The starting design was a 122-residue nanobody directed at molybdopterin-guanine dinucleotide biosynthesis protein A from Cyanophyceae, possibly a single domain of that protein. All structures and outcomes described here are model predictions, and none has been checked by experiment.

Target sequence: MLKDIIQVIPKENYKLYLNFEDNCEGVVDISQLVEFSGIFAPLQDLNYFQTVKVNPEWGTIYWSNGADLDSDVLYSVVISSSLDQ

Starting nanobody: QVQLQESGGGLVQAGGSLRLSCAASGTSITIIFSGWYRQAPGKERELVASIFDDGRTNYADSVKGRFTISRDNAKNTVYLQMNSLKPEDTAVYYCAVAARDRSGPRAYRLYWGQGTQVTVSS

Predicted structure:
């Protein structure tokens, strides 16, 4: 179930608004999906966290230090939340 | 490294019931999300039911009232109880979990089962 991320907008705290190629959209709390250690340690700094970008070739989000997140987890969380009442 | 073992699929007549199981194994795993997906021939895989680590559940409209997702945390196993089955429920059903293995990456990853066929005859 590979849906490319086409837009990312940082929100307050560690939340990101994500829009996918099928127009599914939602807000995900990244602090629930990563441990802020290793390559993810710089993301704990909110100024750095907010520099996230979309990689349009792979449909992922990434940070300049090489940290990235696969769209599969993000999409699964977003669509699961959208199935709600 | 997380591995998933699915079971419970098969052939059933319309109106019947099946219970799917998905057991997750790995070293010191933590699971935040478990879901059941299905894919019919020529169609995209769709999320059918999900359960978060806080117990919140979600269902696709097409299965509400008929399917129930549940989990057994002691066994790291998620279940899908499928009642009042219809021919349109025929698909390969996939278990997926967002999990972290203590020896692996520091981010949750989505792991998939091999799929189990559910066939509902009219």
């Amino acid at each position: 179930m590979l849906k490319d991320i086409i837009q990312v907008i940082p929100k307050e705290n560690y939340k990101l608004y994500l829009n996918f190629e099928d127009n599914c959209e939602g807000v995900v709390d990244i602090s629930q999906l990563v441990e802020f250690s290793g390559i993810f340690a710089p993301l704990q700094d909110l100024n750095y966290f907010q520099t996230v970008k979309v990689n349009p070739e792979w449909g992922t989000i990434y940070w300049s230090n090489g940290a990235d997140l696969d769209s599969d987890v993000l999409y699964s969380v977003v669509i699961s939340s959208s199935l709600d009442q | 490294q997380v591995q998933l073992q699915e079971s419970g699929g098969g052939l059933v007549q319309a109106g019947g019931s099946l219970r799917l199981s998905c057991a997750a194994s790995g070293t010191s795993i933590t699971i935040i999300f478990s879901g059941w997906y299905r894919q019919a021939p020529g169609k995209e895989r769709e999320l059918v039911a999900s359960i978060f680590d806080d117990g919140r559940t979600n269902y696709a409209d097409s299965v509400k009232g008929r399917f129930t997702i549940s989990r057994d945390n002691a066994k790291n196993t998620v279940y899908l109880q499928m009642n009042s089955l219809k021919p349109e429920d025929t698909a390969v059903y996939y278990c997926a979990v967002a999990a972290r293995d203590r020896s692996g990456p520091r981010a949750y990853r989505l792991y998939w089962g091999q799929g189990t066929q559910v066939t509902v005859s009219s």

Residues are numbered sequentially along each chain, not by an antibody scheme. The nanobody lay against a target helix that includes Asp72 to Ser81. Its Phe33 (CDR1) and Phe52 (CDR2) rested against the target's serines there, while its Tyr37 hydrogen-bonded to target Ser76, and its Ser50 and Asn58 to target Ser80. CDR3 reached a neighbouring patch, where binder Arg106 and Tyr108 formed backbone hydrogen bonds with target Glu35 and Leu33. Salt bridges joined binder Glu44 to target Lys3 and binder Arg109 to target Asp70.

Each variant was compared with the parent, meaning the best design up to that point.

## Variant 1: Leu110His

Leu110, in CDR3, lay against the target's Asp72 and Val73. With histidine there, the design ranked worse and the swap was dropped. The model could not place the variant reliably. A polar ring was probably a poorer partner for the valine than leucine's flexible hydrocarbon.

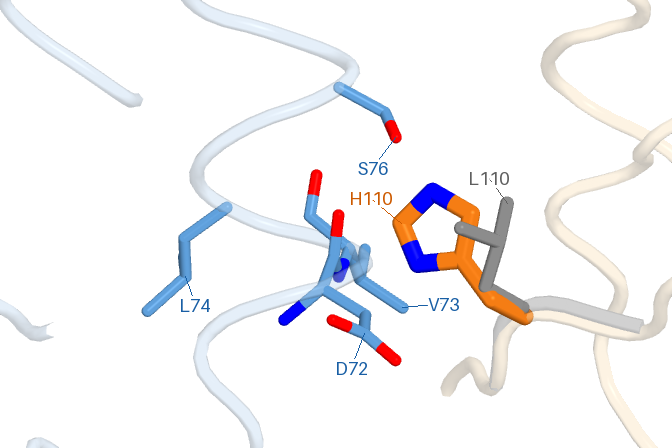
Leu110His laid onto the parent's pose near target Asp72, Val73, Leu74 and Ser76, with the old side chain gray, the new one orange and target residues blue. In every panel, a dashed line is a polar contact in that particular model; the discussion ignores those that don't recur across predictions.

## Variant 2: Phe33Tyr and Arg56Tyr

Phe33 in CDR1 covered target Ser76 and Ser80, whereas Arg56 in CDR2 had no consistent partner. Changing both to tyrosine gave a poorer predicted binder, so the parent stayed. Its position on the target was uncertain. An added hydroxyl at 33 may have crowded the helix, but the two swaps could not be judged separately.

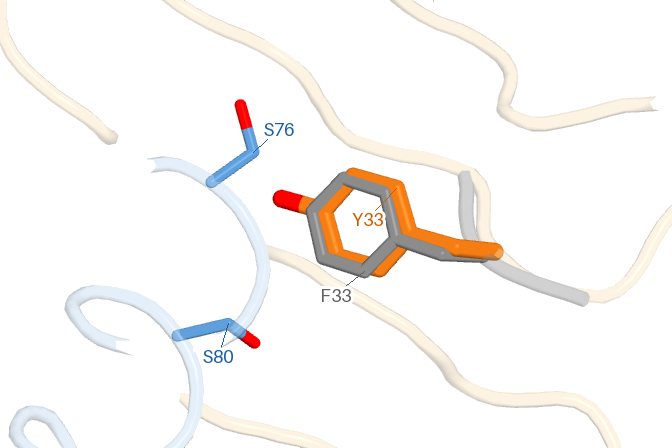
Phe33Tyr superimposed on the parent's pose, beside target Ser76 and Ser80.

## Variant 3: Ser50Gly and Ala107Leu

Ser50 in CDR2 hydrogen-bonded to target Ser80, and Ala107 in CDR3 touched target Phe40. The double variant underperformed in silico and was set aside. No dependable binding mode emerged. Glycine removed the hydrogen-bonding hydroxyl, and leucine added bulk where room may have been scarce; either could have been responsible.

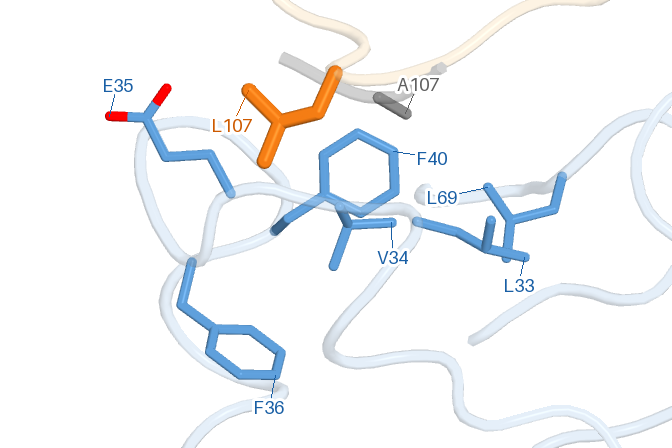
Ala107Leu laid onto the parent's pose, with target residues including Leu33, Val34, Phe40 and Leu69.

## Variant 4: Phe52Tyr and Asn58Asp

Both swaps fell in CDR2. Phe52 leaned on target Ser80, while Asn58 hydrogen-bonded to that serine's side chain and backbone and also touched Leu83 and Asp84. The pair was predicted to bind worse and was not kept. The model did not settle on an arrangement. Aspartate may have been repelled by target Asp84, though the tyrosine could also have contributed.

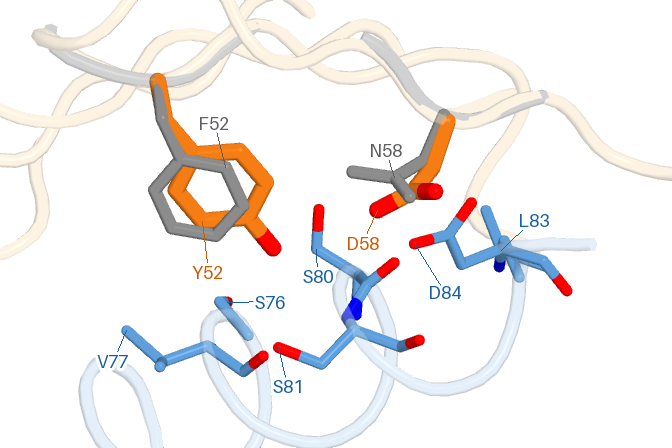
Asn58Asp and Phe52Tyr overlaid on the parent's pose, near target Ser80, Ser81, Leu83 and Asp84.

## Variant 5: Phe52Leu

Here Phe52, whose ring met target Ser80, was changed alone to leucine. The modelled interface improved greatly, and this variant became the parent.

Leu52 touched both Ser80 and Ser81 of the target. Elsewhere, binder Tyr37 gained contact with target Leu2, binder Leu47 lost target Ser80 and Leu83, and binder Asn58 gave up a hydrogen bond to Ser80. A smaller, still nonpolar side chain may have let the nanobody settle more comfortably against the helix.

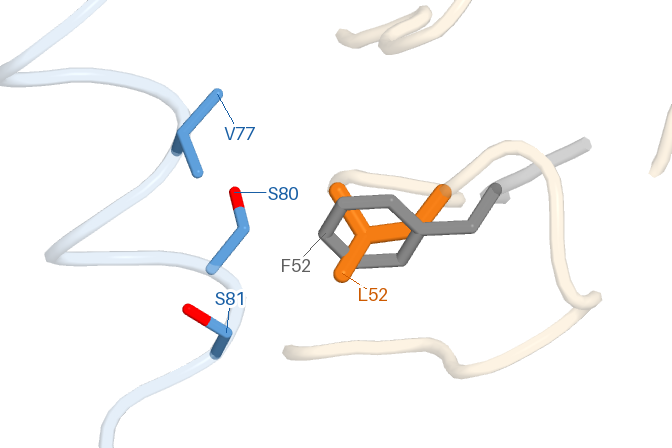
Phe52Leu beside target Val77, Ser80 and Ser81.

## Variant 6: Arg109Asn

In the new parent, Arg109 of CDR3 only grazed target Asp70 and Val73. Asparagine in its place ranked much worse and was discarded. The variant had no well-defined placement. Such light contacts hardly explain the loss, but the arginine's positive charge may have mattered near the target's Asp70 and Asp72.

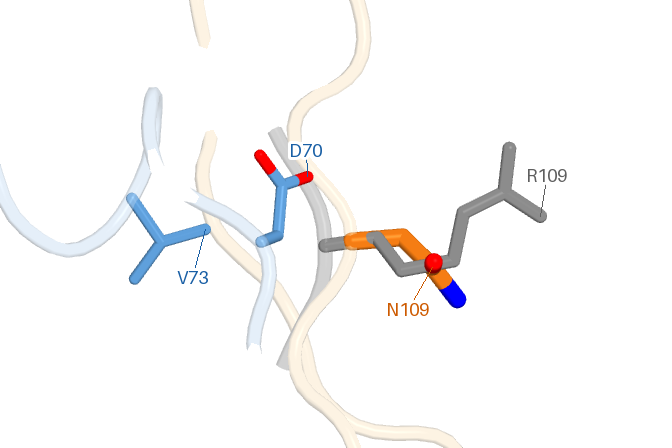
Arg109Asn laid onto the parent's pose, near target Asp70 and Val73.

## Variant 7: Phe33Lys

Phe33, the CDR1 ring over target Ser76 and Ser80, was replaced by lysine. The result was a far poorer predicted binder, and phenylalanine was retained. The model could not dock it with any certainty. Lysine probably lost the ring's broad contact while bringing a charge against an uncharged stretch of helix.

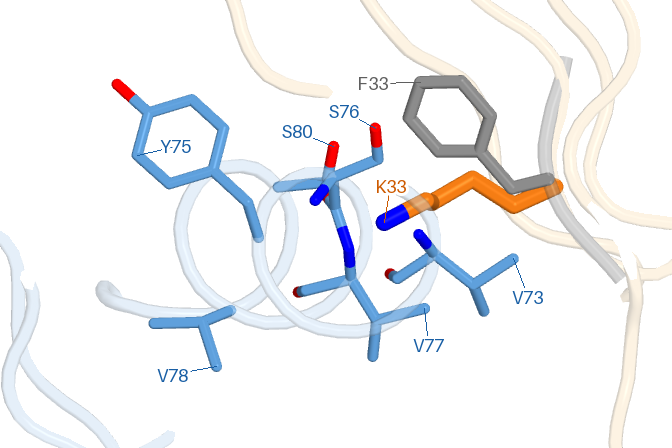
Phe33Lys superimposed on the parent's pose, with target residues including Val73, Ser76, Val77 and Ser80.

## Variant 8: Leu52Glu

This swap put glutamate in CDR2 where Leu52 had touched target Ser80 and Ser81. The modelled interface deteriorated sharply, so leucine stayed. No trustworthy complex was predicted. A carboxylate is costly to shield from water, and the serines probably could not compensate, which fits a preference for a modest nonpolar residue here.

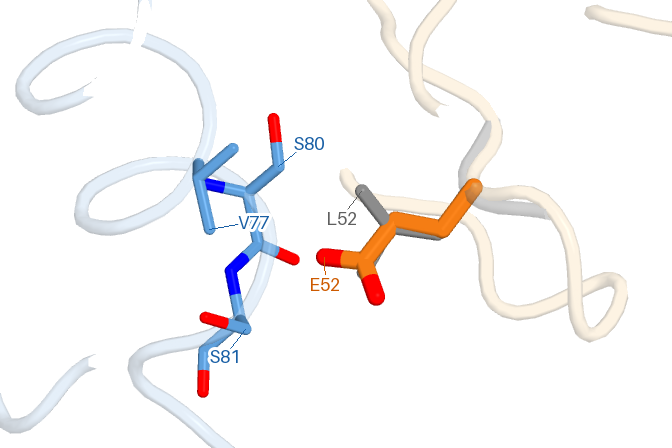
Leu52Glu overlaid on the parent's pose, beside target Val77, Ser80 and Ser81.

## Variant 9: Ala98Asn

Ala98, near the start of CDR3, set its methyl group against target Val73. The asparagine variant was predicted to bind much worse and went no further. Its orientation on the target was unresolved. The amide was likely too large for the space, too polar for the valine, or both.

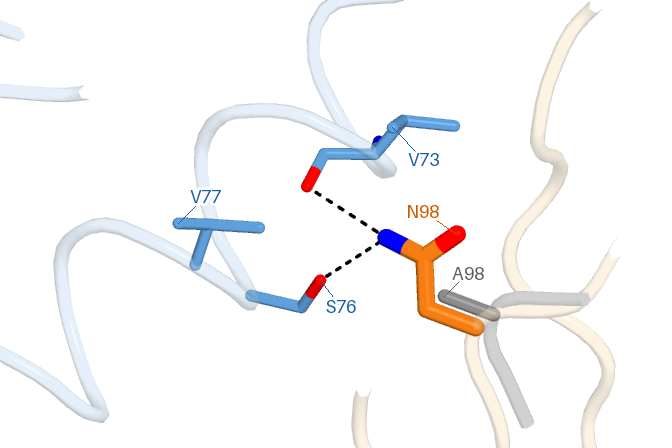
Ala98Asn with target Val73, Ser76 and Val77.

## Variant 10: Arg109Tyr

Arg109, still in light contact with target Asp70 and Val73, was changed to tyrosine. This variant underperformed heavily in silico, leaving the parent unchanged. The model found no convincing fit. Tyrosine and asparagine differ greatly in size but are both neutral, which pointed to the lost charge as a possible common cause.

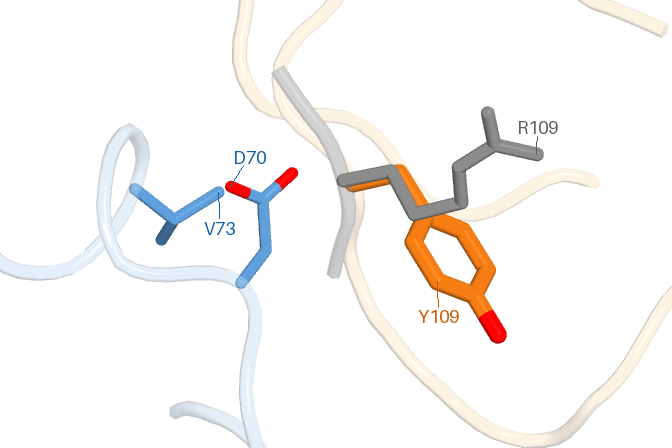
Arg109Tyr laid onto the parent's pose, near target Asp70 and Val73.

## Variant 11: Arg106Pro

Arg106 in CDR3 shared a backbone hydrogen bond with target Glu35, hydrogen-bonded to Ser37, and touched both of them as well as Phe40. With proline substituted, the design ranked far better and took over as parent.

Pro106 kept the backbone bond and the contacts with target Glu35 and Phe40, but lost Ser37. Binder Arg45, in the framework, also came to touch target Leu2. Proline restricts the backbone while leaving its carbonyl free to accept a hydrogen bond, so it may have held the loop in a shape suited to pairing with the target.

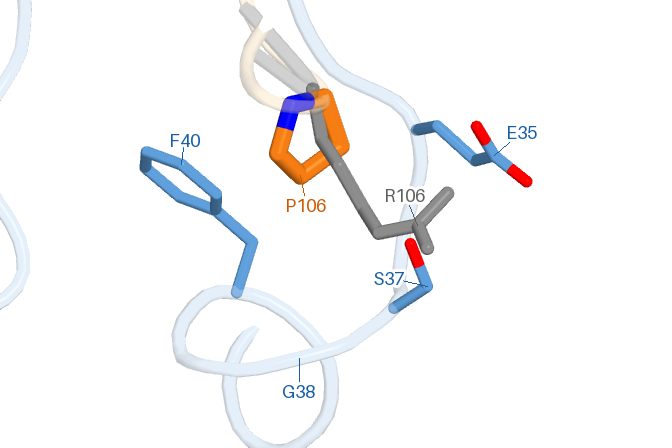
Arg106Pro alongside target Glu35, Ser37, Gly38 and Phe40.

## Variant 12: Ala107Val

The next residue in CDR3, Ala107, sat against target Phe40. Valine there made a poorer predicted binder, so alanine was kept. Val107 reached target Val34 as well as Phe40, yet the extra contact brought no benefit. Its branched side chain may have strained the backbone pairing on either side. The earlier variant carrying Leu107 was also consistent with limited room.

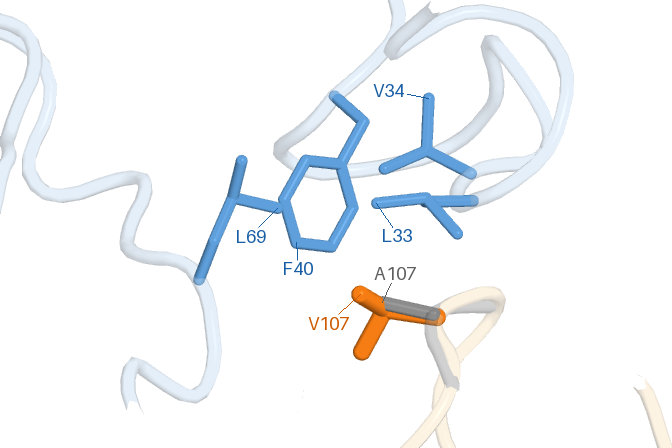
Ala107Val among target Leu33, Val34, Phe40 and Leu69.

## Variant 13: Ile32Tyr and Asn58His

Ile32 in CDR1 only brushed target Leu33, Val73 and Val77. Asn58 in CDR2 touched target Ser80, Leu83 and Asp84, with a backbone hydrogen bond to the last. The double variant outperformed the parent in silico, and both swaps were carried forward.

Tyr32 lay firmly against target Gln32, Leu33 and Val77, while His58 shifted to target Ile79 and Ser80. The tyrosine may have filled space that isoleucine left open, and the histidine may have offered the helix a flatter surface. Neither swap could be credited alone.

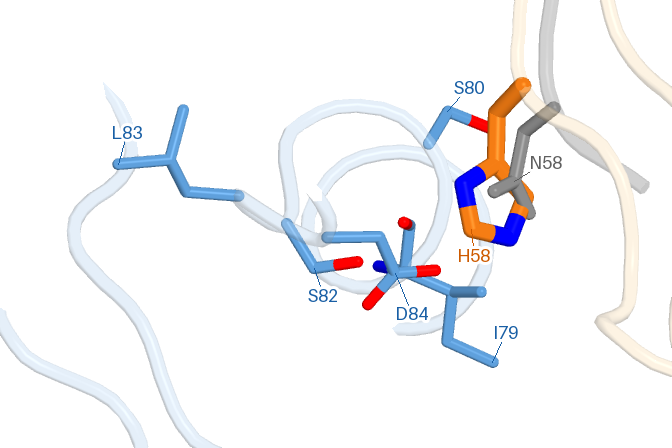
Asn58His near target Ile79, Ser80, Ser82, Leu83 and Asp84.

## Variant 14: Tyr32Trp

The binder's Tyr32, touching target Gln32, Leu33 and Val77, was enlarged to tryptophan. The design ranked much worse, and tyrosine remained. Trp32 still met target Leu33 and Val77 but no longer Gln32. The double ring was perhaps too broad for the site, and it lacked the hydroxyl that may have suited the polar edge.

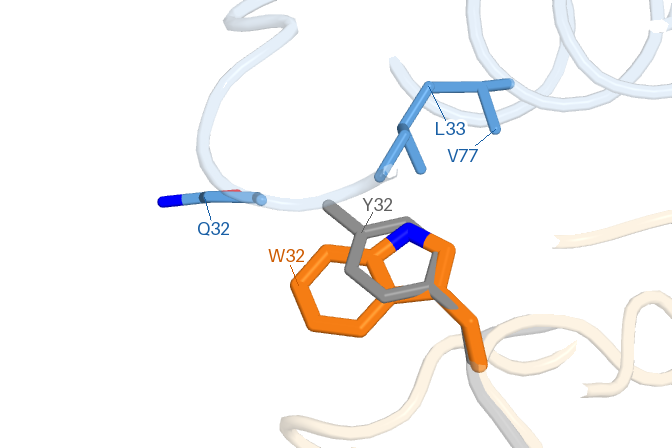
Tyr32Trp with target Gln32, Leu33 and Val77.

## Variant 15: Tyr108Arg

Tyr108 in CDR3 rested against target Leu33 and paired with its backbone. Arginine at this position was predicted to bind far worse and was rejected. The model could not locate the nanobody reliably. Since arginine can make the same backbone bond, the likelier cause was replacing an aromatic ring with a charge beside the leucine.

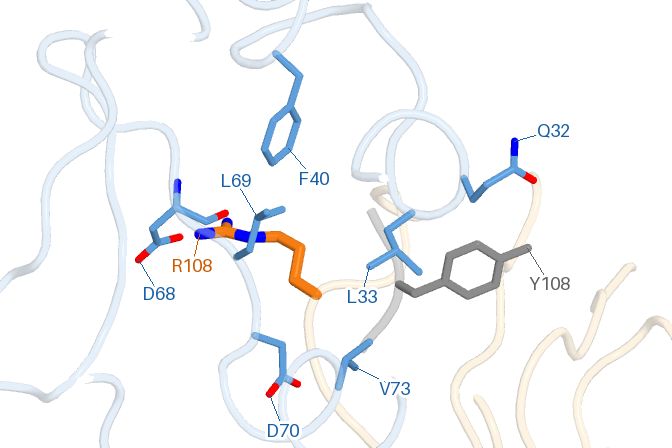
Tyr108Arg overlaid on the parent's pose, with target residues including Leu33, Phe40, Leu69, Asp70 and Val73.

## Variant 16: Ala98Phe

Ala98, the small CDR3 contact with target Val73, became phenylalanine. The modelled interface deteriorated severely, so the parent stood. No clear docking geometry was found. With polar asparagine and nonpolar phenylalanine both faring badly, size seemed the most likely constraint at this position.

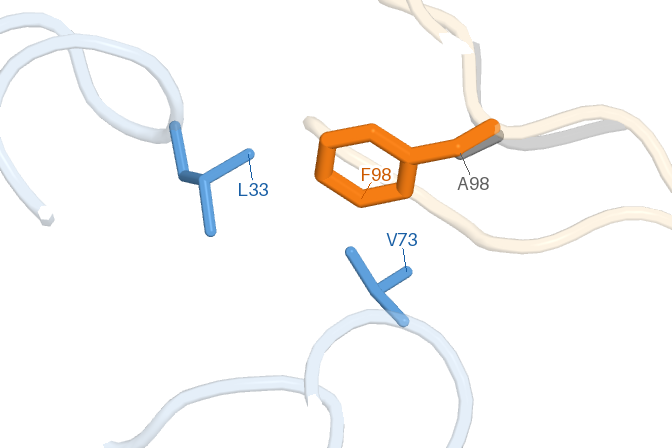
Ala98Phe superimposed on the parent's pose, beside target Leu33 and Val73.

## Variant 17: Arg56Lys and His58Tyr

In CDR2, Arg56 skimmed target Ser81, and His58 lay against target Ile79 and Ser80. The double variant ranked about level with the parent, which was retained. Lys56 made fuller contact with Ser81, and Tyr58 met the same two residues as histidine. Preserving a positive charge at 56 and a ring at 58 probably changed little, although opposing effects could have cancelled.

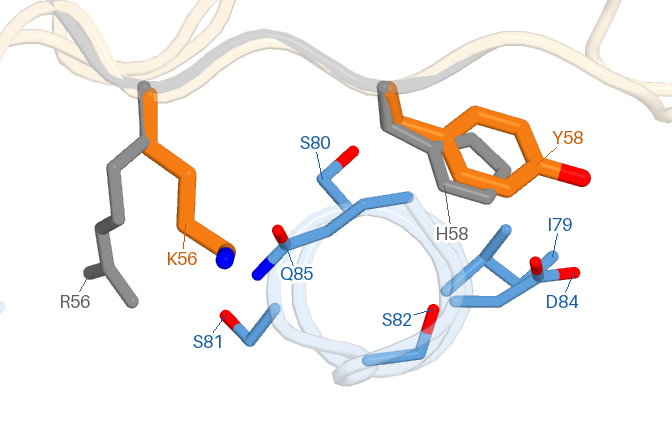
His58Tyr and Arg56Lys with target residues including Ile79, Ser80, Ser81 and Asp84.

## Variant 18: Arg109Tyr

This swap was repeated in the current parent, where Arg109 still only grazed target Asp70 and Val73. It underperformed in silico, by less than before, and arginine was kept. This time the variant could be placed: Tyr109 brushed target Val73 but not Asp70, and binder Arg100 gained contact with target Glu35. The intervening swaps may have made the interface more tolerant of losing the charge.

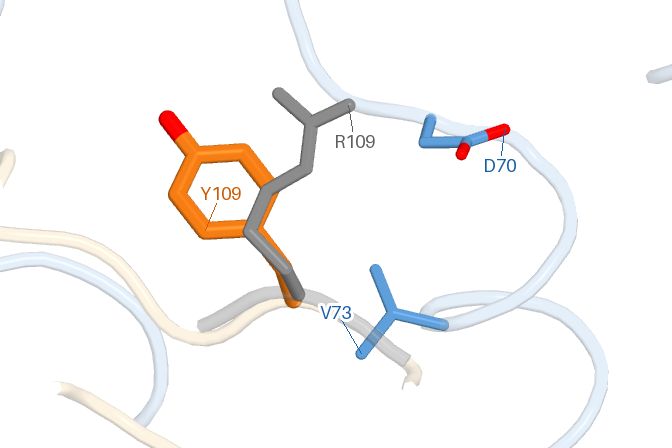
Arg109Tyr near target Asp70 and Val73.

## The best design

The best design was variant 13, carrying Ile32Tyr, Phe52Leu, Asn58His and Arg106Pro. It ranked far better than the start, and its interface was predicted with confidence.

Final sequence: QVQLQESGGGLVQAGGSLRLSCAASGTSITIYFSGWYRQAPGKERELVASILDDGRTHYADSVKGRFTISRDNAKNTVYLQMNSLKPEDTAVYYCAVAARDRSGPPAYRLYWGQGTQVTVSS

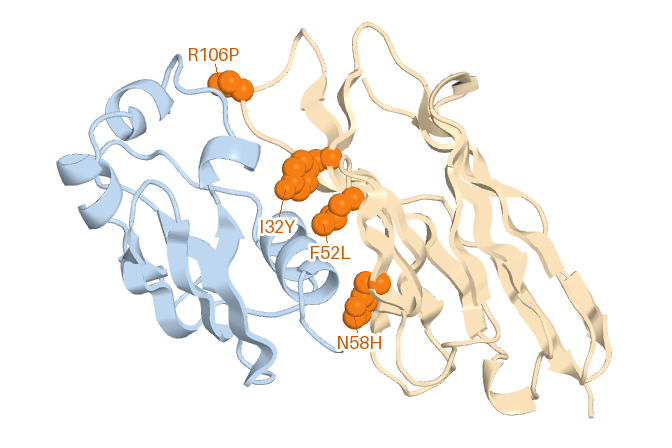
The whole final complex, with the target pale blue, the binder pale orange and the side chains that differ from the start as orange spheres.

## What the predictions favor

Along the target helix from Val73 to Ser81, the predictions favored closely fitting, uncharged binder side chains: phenylalanine at 33, leucine at 52 and alanine at 98. Tyrosine at 32 bridged target Leu33 and Val77. A histidine or tyrosine ring at 58 lay against target Ile79 and Ser80, though neither was tested alone. Binder Tyr37 and Ser50 supplied hydrogen bonds to the helix's serines.

At target Leu33, Glu35 and Phe40, the predictions favored a backbone-paired CDR3 with proline at 106, alanine at 107 and tyrosine at 108. Arg109 and Leu110, near target Asp70 and Asp72, were preferred to every replacement tried. The final model also had salt bridges from binder Glu44, Lys64 and Arg100 to target Lys3, Asp84 and Glu35, respectively, and framework contacts around target Leu2, but those binder positions were never varied.

The predictions argued against charge at binder positions 33, 52 and 108, extra bulk at 98 and 107, tryptophan at 32, and a neutral residue at 109. Fit appeared to matter more than size, as both of the large predicted gains came from smaller nonpolar residues.